# Fitting a nanobody to a BlaI/MecI/CopY family regulator

How can one binder satisfy greasy side chains, exposed backbone and positive charge within a single small patch? That is the problem posed by this site on a BlaI/MecI/CopY family transcriptional regulator from Bacillota, where strands lie beside a loop and a helix. All structures and binding effects below are model predictions, so experiments could tell a different story.

Target sequence: MKFSKLTKRESEIMSILWNTDSEMSAIDIMNASDGISLNTIQQTLQKLLKLNFIHISGVGMHKKSLTRLFRPSVDEADYISAFISKSAFAKLASNFIKQVNNEEALEELSELIVRKREELKD

Starting nanobody: QVQLQESGGGLVQAGGSLRLSCAASGYTGPFELMGWYRQAPGKEREFVAAIEFDGTTWYADSVKGRFTISRDNAKNTVYLQMNSLKPEDTAVYYCAALEEGPKGKTYWGQGTQVTVSS

Computed backbone of the complex, before any changes:
């Protein structure tokens, strides 16, 4: 899937959304940012909506004002994969495995590898 | 001046039904979003349901499958059909409406009491 390359501001906001498990309002995003104004966040969110990188996922309230809640529509891995080489991707996967201290995560990856190797034995 | 008027609240037995209505006056443009929040004594106001101008609906998990929100855009009116009511649904229900546009204002009604007896 082809993606538009995000501007610096768009990338900053997407990074906040990708690193948060819950839906976020513009004010939530502002509070998680390093000093980005609410007006700039609102304008950037409109651009991200037009690009289909985010969607409205719910309705919230802040100090008796209704607000929209946002979630990503584009997976971070899918976006990054569109702009890096296969060798860089393989190195990122290797680095992740070297850093992981979670046995359940290693078991899940091991199962994926086994299934893929079986698939390739046709 | 924009005013929201709720109606349809009251006392009902658990398992019963109520239909809330909220009519907006004093606003000639479309409301982008209309909906319902509720507040039980000693608790914060919580989201119940909302409906977009295009008919897209949003529901709190606690009411999914029991409550149905609808709107009549010609009358600037939003409805909440509440079925299978539980004592936990007891609260003051507030109508809310959001003006169209990125800087739209939010308006609130005065609330209507819903009491569900066991």
């Amino acid at each position: 899937m082809k993606f538009s390359k995000l501007t610096k501001r768009e990338s900053e906001i997407m990074s906040i959304l990708w690193n948060t498990d819950s839906e976020m309002s513009a004010i939530d995003i502002m509070n998680a940012s390093d000093g980005i104004s609410l007006n700039t966040i609102q304008q950037t969110l409109q651009k991200l909506l037009k690009l289909n990188f985010i969607h409205i996922s719910g309705v919230g309230m802040h100090k008796k004002s209704l607000t929209r809640l946002f979630r990503p529509s584009v997976d971070e891995a899918d976006y990054i994969s569109a702009f890096i080489s296969k060798s860089a991707f393989a190195k990122l996967a290797s680095n992740f495995i070297k850093q992981v201290n979670n046995e359940e995560a290693l078991e899940e990856l091991s199962e994926l590898i086994v299934r893929k190797r079986e698939e390739l034995k046709d | 001046q924009v005013q929201l008027q709720e109606s349809g609240g009251g006392l009902v037995q658990a398992g019963g039904s109520l239909r809330l209505s909220c009519a907006a006056s004093g606003y000639t443009g479309p409301f982008e979003l209309m909906g319902w929040y509720r507040q039980a004594p000693g608790k914060e106001r919580e989201f119940v349901a909302a409906i977009e101008f295009d008919g897209t609906t949003w529901y709190a998990d606690s009411v999914k499958g029991r409550f149905t929100i609808s709107r009549d855009n010609a009358k600037n009116t939003v409805y909440l059909q509440m079925n299978s009511l539980k004592p936990e649904d007891t609260a003051v229900y507030y109508c809310a409406a959001l003006e169209e546009g990125p800087k739209g204002k939010t308006y609130w009604g005065q609330g209507t009491q819903v009491t569900v007896s066991s």

Residues are numbered sequentially along each chain, without an antibody numbering scheme. Every substitution is in the binder, and each variant is compared with the parent sequence, the best design up to that point.

At the start, the binder's CDR loops meet the target's Ile56 to Val59, Ser65, Leu66 and Arg68. Its framework contributes too, with Phe47 against target Val59, and Tyr37 and Trp108 against target Met61 and Leu66.

## Variant 1

Glu32 in CDR1 and Glu52 in CDR2 both form salt bridges with target Arg68. Thr106 in CDR3 touches target Ser65 and Leu66 and hydrogen-bonds to the Leu66 backbone. What do Glu32→Lys, Glu52→Lys and Thr106→Trp do together?

Result: Predicted affinity decreases sharply, and no reliable pose emerges. The lysines probably repel the arginine, though the bulky tryptophan may share the blame.

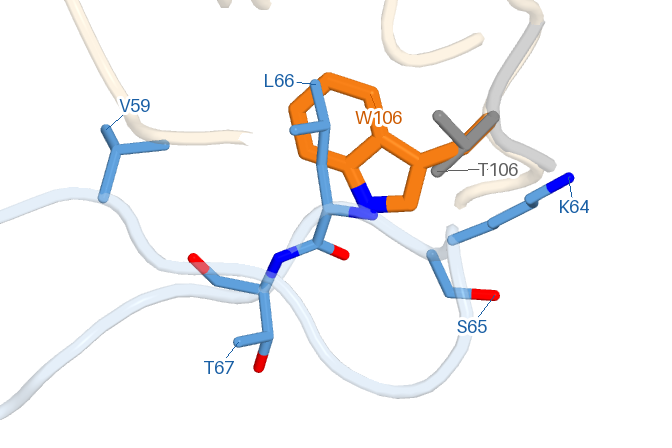
Thr106→Trp overlaid on the parent pose near target Ser65 and Leu66, with the old side chain gray, the new one orange and target residues blue. In every panel, a dashed line is a polar contact in that particular model; the text counts only contacts that most of the models share.

## Variant 2

How does Thr106→Ile fare alone, at the same contact with target Ser65 and Leu66?

Result: The variant is a far poorer predicted binder and cannot be placed with confidence. Isoleucine keeps threonine's branching but is larger and lacks the hydroxyl, suggesting that size, polarity or both matter here.

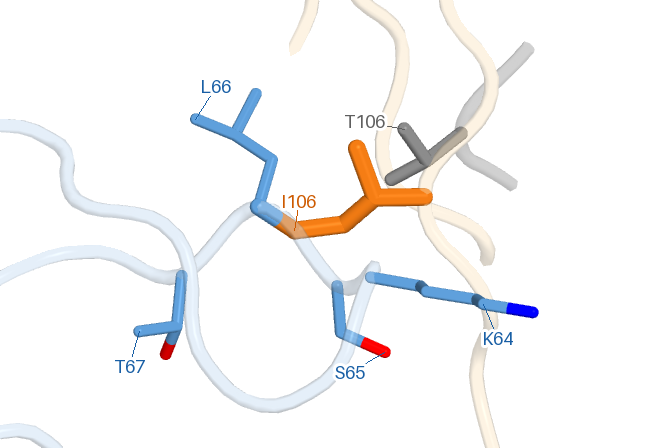
Thr106→Ile beside target Lys64, Ser65, Leu66 and Thr67.

## Variant 3

Asp54 in CDR2 and Gly101 and Gly104 in CDR3 make no lasting contact with the target. What follows from Asp54→Ser, Gly101→Asp and Gly104→Leu?

Result: Computed binding goes up greatly, and this becomes the parent sequence. Asp101 touches target Gln46 and forms a salt bridge with Arg68, while Leu104 lies against target Gln42 and Arg68. Ser54 stays out of contact.

Elsewhere, binder Leu98 gains contacts with target Leu66 and Arg68, and binder Trp58 hydrogen-bonds to the target's Ser57 backbone. The binder loses the Glu52 salt bridge, the Phe47 contact and a hydrogen bond from Tyr37 to the target's Gly60 backbone. Replacing two glycines plausibly steadies CDR3 and extends its reach, but no single substitution can be credited.

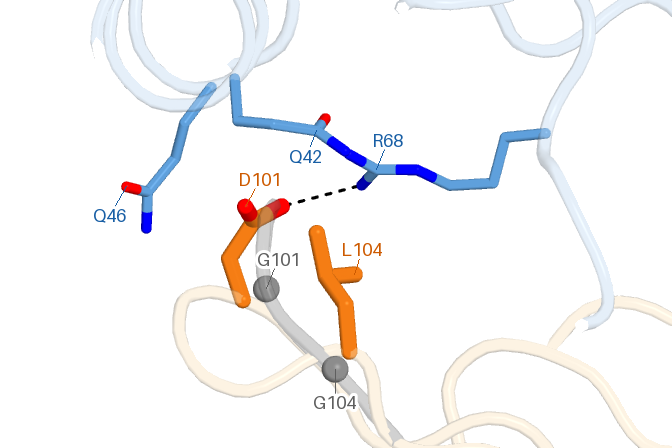
Gly101→Asp and Gly104→Leu near target Gln42, Gln46 and Arg68, with the old binder overlaid on the new pose.

## Variant 4

In CDR3, Ala96 touches target Leu66, Leu98 touches Leu66 and Arg68, and Asp101 meets Gln46 and Arg68. What is the effect of Ala96→Ser, Leu98→Thr and Asp101→Glu?

Result: The modelled interaction gets much weaker, with no dependable pose. Two polar side chains may cover the target's Leu66 poorly, and the longer acid could also be misplaced.

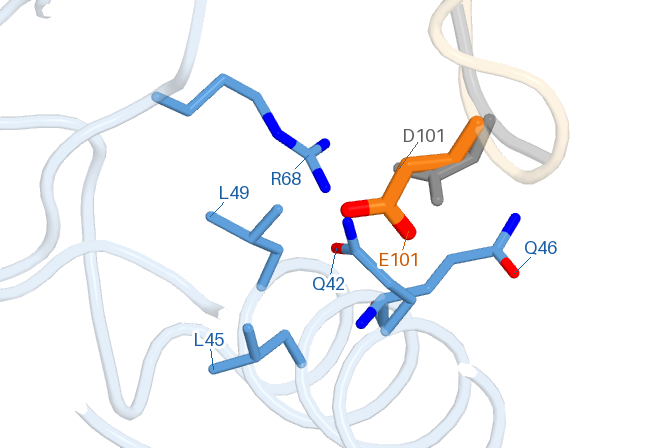
Asp101→Glu overlaid on the parent pose near target Gln42, Gln46 and Arg68.

## Variant 5

Trp58 in CDR2 lies along target Ile56, Ser57, Gly58 and Val59, with a hydrogen bond to the Ser57 backbone. What happens with Trp58→Ser?

Result: Predicted affinity decreases steeply, and the binding mode becomes uncertain. The target's glycine leaves a flat stretch of strand that a broad ring can cover, and serine is probably too small to do so.

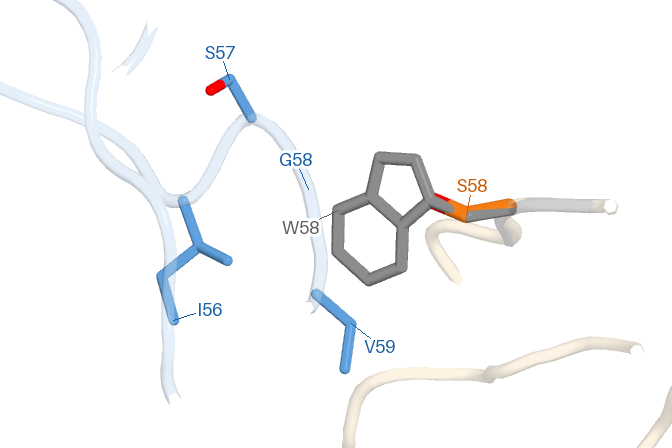
Trp58→Ser overlaid on the parent pose along target Ile56 to Val59.

## Variant 6

Ala50 in CDR2 rests against target Val59. How does Ala50→Trp affect binding?

Result: Computed binding goes down a long way, leaving no convincing pose. A spot where a methyl group already reaches the target likely has no room for an indole ring.

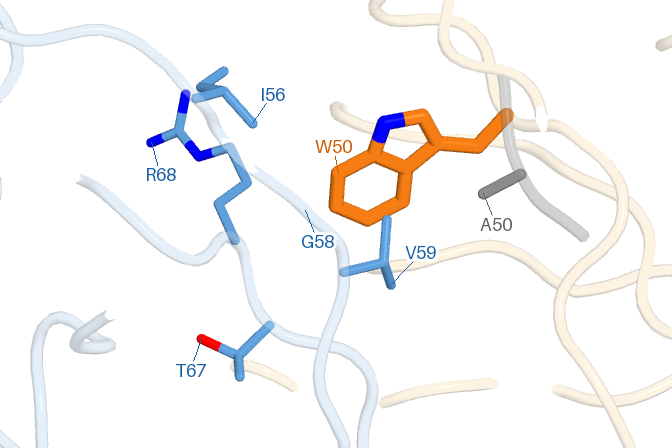
Ala50→Trp near target Ile56, Val59 and Arg68.

## Variant 7

Trp58 covers target Ile56 to Val59, while Ala96 and Leu98 share target Leu66. What comes of Trp58→Thr, Ala96→Leu and Leu98→Trp?

Result: This is a much poorer predicted binder, without a settled pose. Losing the ring at 58 could be enough, as variant 5 suggests, and crowding around Leu66 may add to the cost.

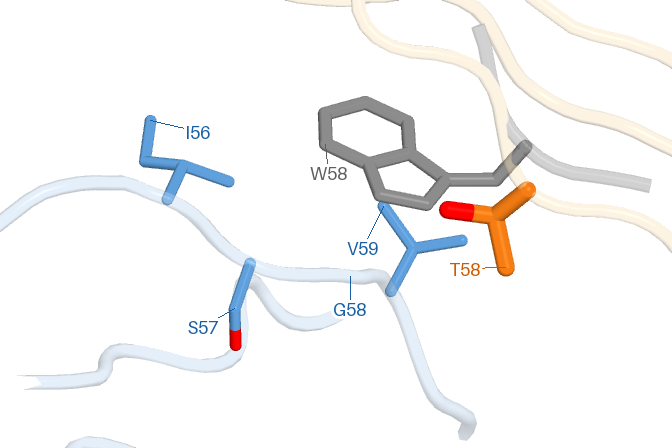
Trp58→Thr beside target Ile56 to Val59.

## Variant 8

Glu32 now touches target Ile56 as well as pairing with Arg68. What does Glu32→Asp do?

Result: The modelled interaction gets far weaker, and the complex has no trustworthy arrangement. The charge is unchanged, so the likely issue is reach: aspartate is one methylene shorter.

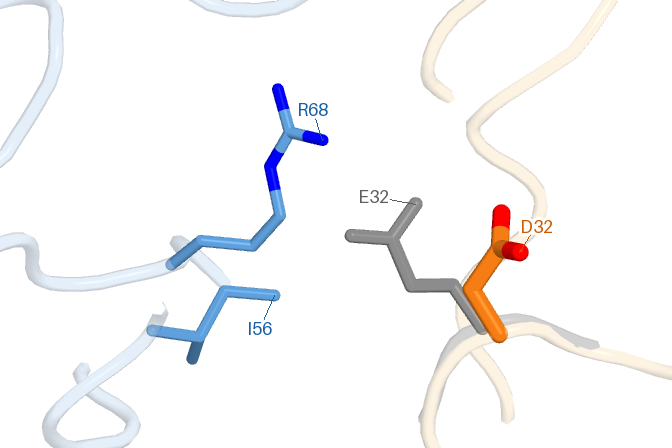
Glu32→Asp overlaid on the parent pose near target Ile56 and Arg68.

## Variant 9

Leu98, Asp101 and Leu104 all contact target Arg68, and also touch Leu66, Gln46 and Gln42, respectively. How do Leu98→Phe, Asp101→Lys and Leu104→His perform?

Result: Predicted affinity decreases greatly, with no clear pose. Lysine brings like charge toward the arginine and two rings alter the fit around it, but these effects cannot be separated.

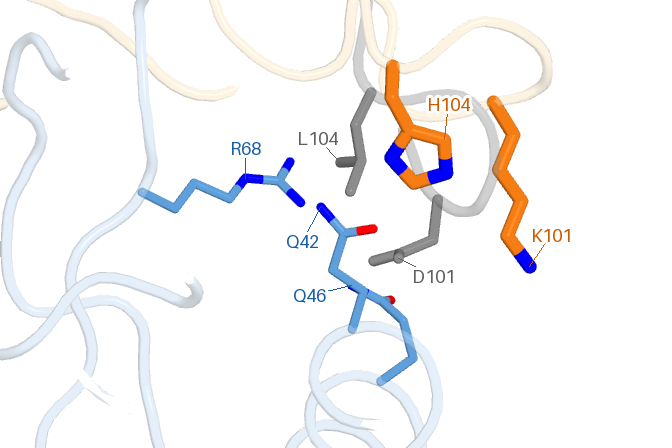
Leu104→His and Asp101→Lys near target Gln42, Gln46 and Arg68.

## Variant 10

Glu32 and Asp101 each pair with target Arg68, and Leu33 in CDR1 touches target Val59. What is the outcome of Glu32→Arg, Leu33→Phe and Asp101→Lys?

Result: Computed binding goes down heavily, and the binder finds no firm placement. Turning both of the arginine's partners positive probably creates repulsion, which obscures any effect of the phenylalanine.

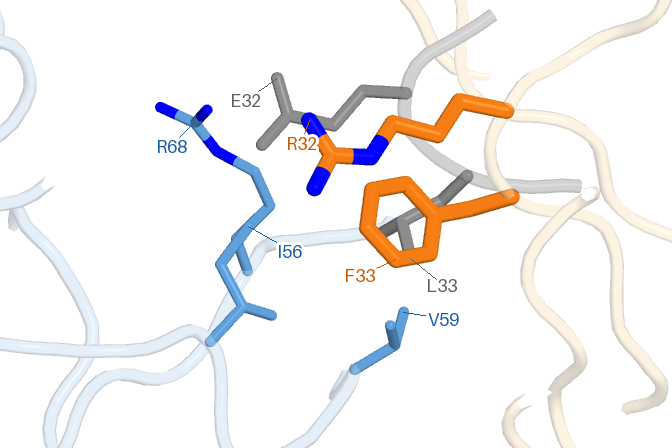
Leu33→Phe and Glu32→Arg near target Ile56, Val59 and Arg68.

## Variant 11

Ala50 touches target Val59, Ala97 in CDR3 only grazes target Leu66, and Leu98 meets Leu66 and Arg68. What about Ala50→Gly, Ala97→Gly and Leu98→Phe?

Result: The variant is a far poorer predicted binder, and its pose is unresolved. The glycines may cost contact and rigidity, or the phenylalanine may fit badly.

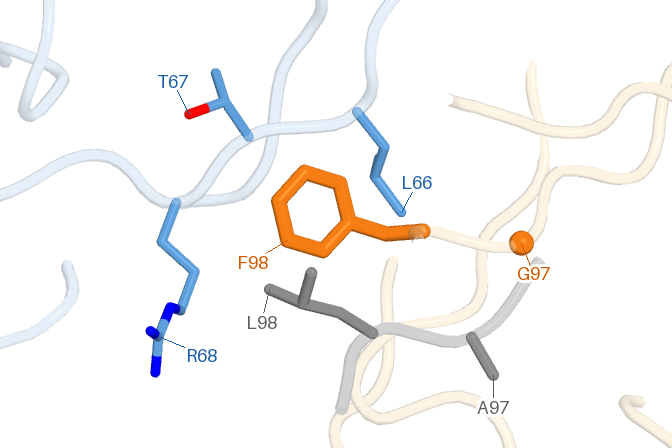
Leu98→Phe and Ala97→Gly near target Leu66, Thr67 and Arg68.

## Variant 12

What does Leu98→Phe do by itself, at the contact with target Leu66 and Arg68?

Result: The modelled interaction gets much weaker, with no credible pose. Both side chains are hydrophobic, so shape is the likely cause. This substitution could by itself account for variants 9 and 11.

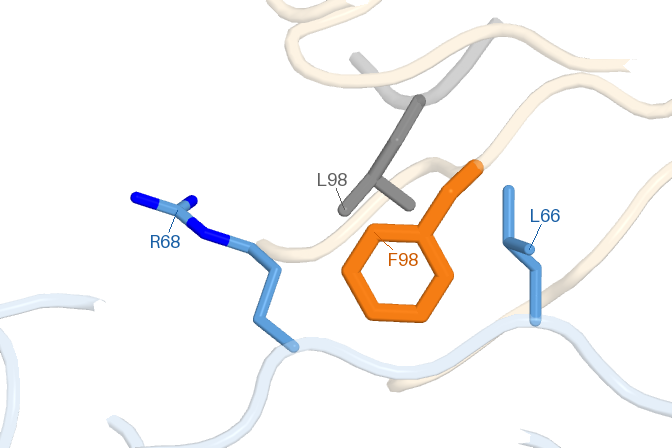
Leu98→Phe beside target Leu66 and Arg68.

## Variant 13

Leu98, Asp101 and Leu104 surround target Arg68 in the parent sequence. What follows from Leu98→Ile, Asp101→Tyr and Leu104→Val?

Result: Predicted affinity decreases markedly, and the docking is unreliable. Branching closer to the backbone at 98 and 104 may spoil the fit, while tyrosine swaps a charge for bulk. Any of the three could be responsible.

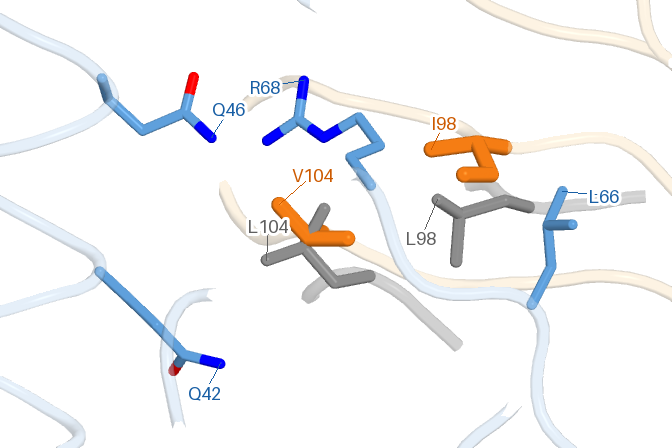
Leu98→Ile and Leu104→Val among target Gln42, Gln46, Leu66 and Arg68.

## Variant 14

Glu52 in CDR2 now just brushes target Ile56. How does Glu52→Leu fare?

Result: The variant is a better predicted binder and becomes the parent sequence. Leu52 sits against Ile56, although binder Asp101 loses its salt bridge with target Arg68. Glu52 has had no salt bridge since variant 3, and a hydrocarbon side chain probably suits the neighbouring isoleucine better than an unpaired charge does.

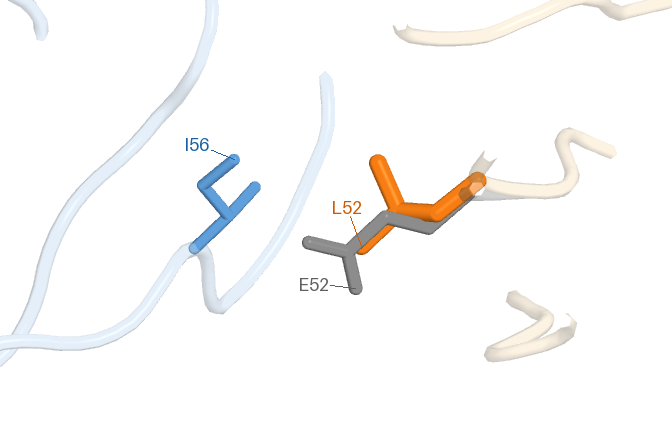
Glu52→Leu beside target Ile56.

## Variant 15

Glu100 in CDR3 has no persistent contact with the target. What does Glu100→Asp change?

Result: Computed binding stays about the same, and the parent sequence is kept. Asp100 also makes no lasting contact. Binder Asp101 regains its salt bridge with target Arg68, while binder Arg45 comes near the like-charged target Lys64, and these shifts may offset each other.

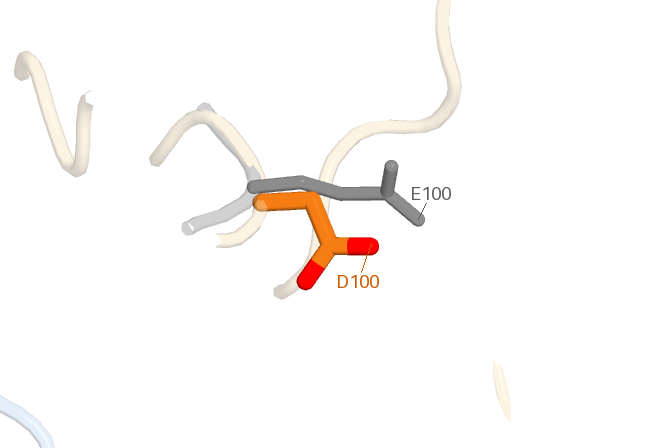
Glu100→Asp, with no target residue close enough to be drawn.

## Variant 16

Leu33 touches target Val59, Leu98 meets Leu66 and Arg68, and Thr106 lies against Ser65 and Leu66. What do Leu33→Gly, Leu98→Glu and Thr106→Ser do together?

Result: The modelled interaction gets far weaker, no pose is well supported, and the parent sequence stands. All three reduce hydrophobic surface, which a possible pairing of Glu98 with the arginine apparently cannot make up for.

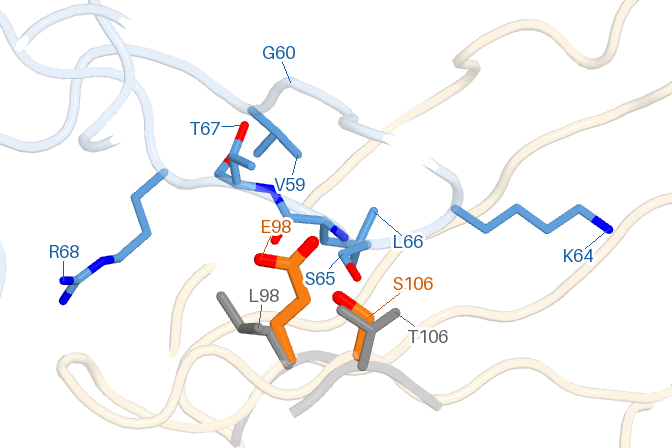
Leu98→Glu and Thr106→Ser overlaid on the parent pose near target Ser65, Leu66 and Arg68.

## The resulting design

The best design is variant 14, carrying Glu52→Leu, Asp54→Ser, Gly101→Asp and Gly104→Leu. It is a far better predicted binder than the starting nanobody, and its interface is modelled with moderate confidence.

Final sequence: QVQLQESGGGLVQAGGSLRLSCAASGYTGPFELMGWYRQAPGKEREFVAAILFSGTTWYADSVKGRFTISRDNAKNTVYLQMNSLKPEDTAVYYCAALEEDPKLKTYWGQGTQVTVSS

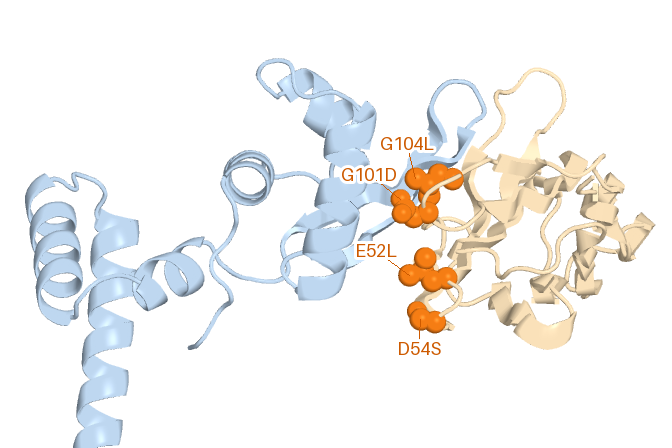
The whole final complex, with the target pale blue, the binder pale orange and side chains that differ from the start shown as orange spheres.

## What this target wants

Along the target's Ile56 to Val59, the predictions favor hydrophobic cover: a broad Trp58, Leu52 against Ile56, and Leu33 and a small Ala50 against Val59. Around target Leu66, they favor Leu98 and Thr106, with Ala96, Tyr37 and Trp108 completing the contact. Binder Trp58, Thr106 and Trp108 also hydrogen-bond to the target's backbone.

At target Arg68, they favor an acid with the reach of Glu32, with Leu98 and Leu104 alongside. Binder Asp101 touches target Gln46, but its salt bridge with Arg68 appears dispensable. The evidence for Asp101 and Leu104, as for Leu33 and Ala96, comes only from combined substitutions.

The predictions disfavor shortening Glu32, shrinking Trp58, or putting bulkier side chains at 50, 98 or 106. Positive charge near target Arg68 also looks unfavorable, though it is never tested alone. The modelled gains come from keeping the established contacts and building on positions that have little or no contact.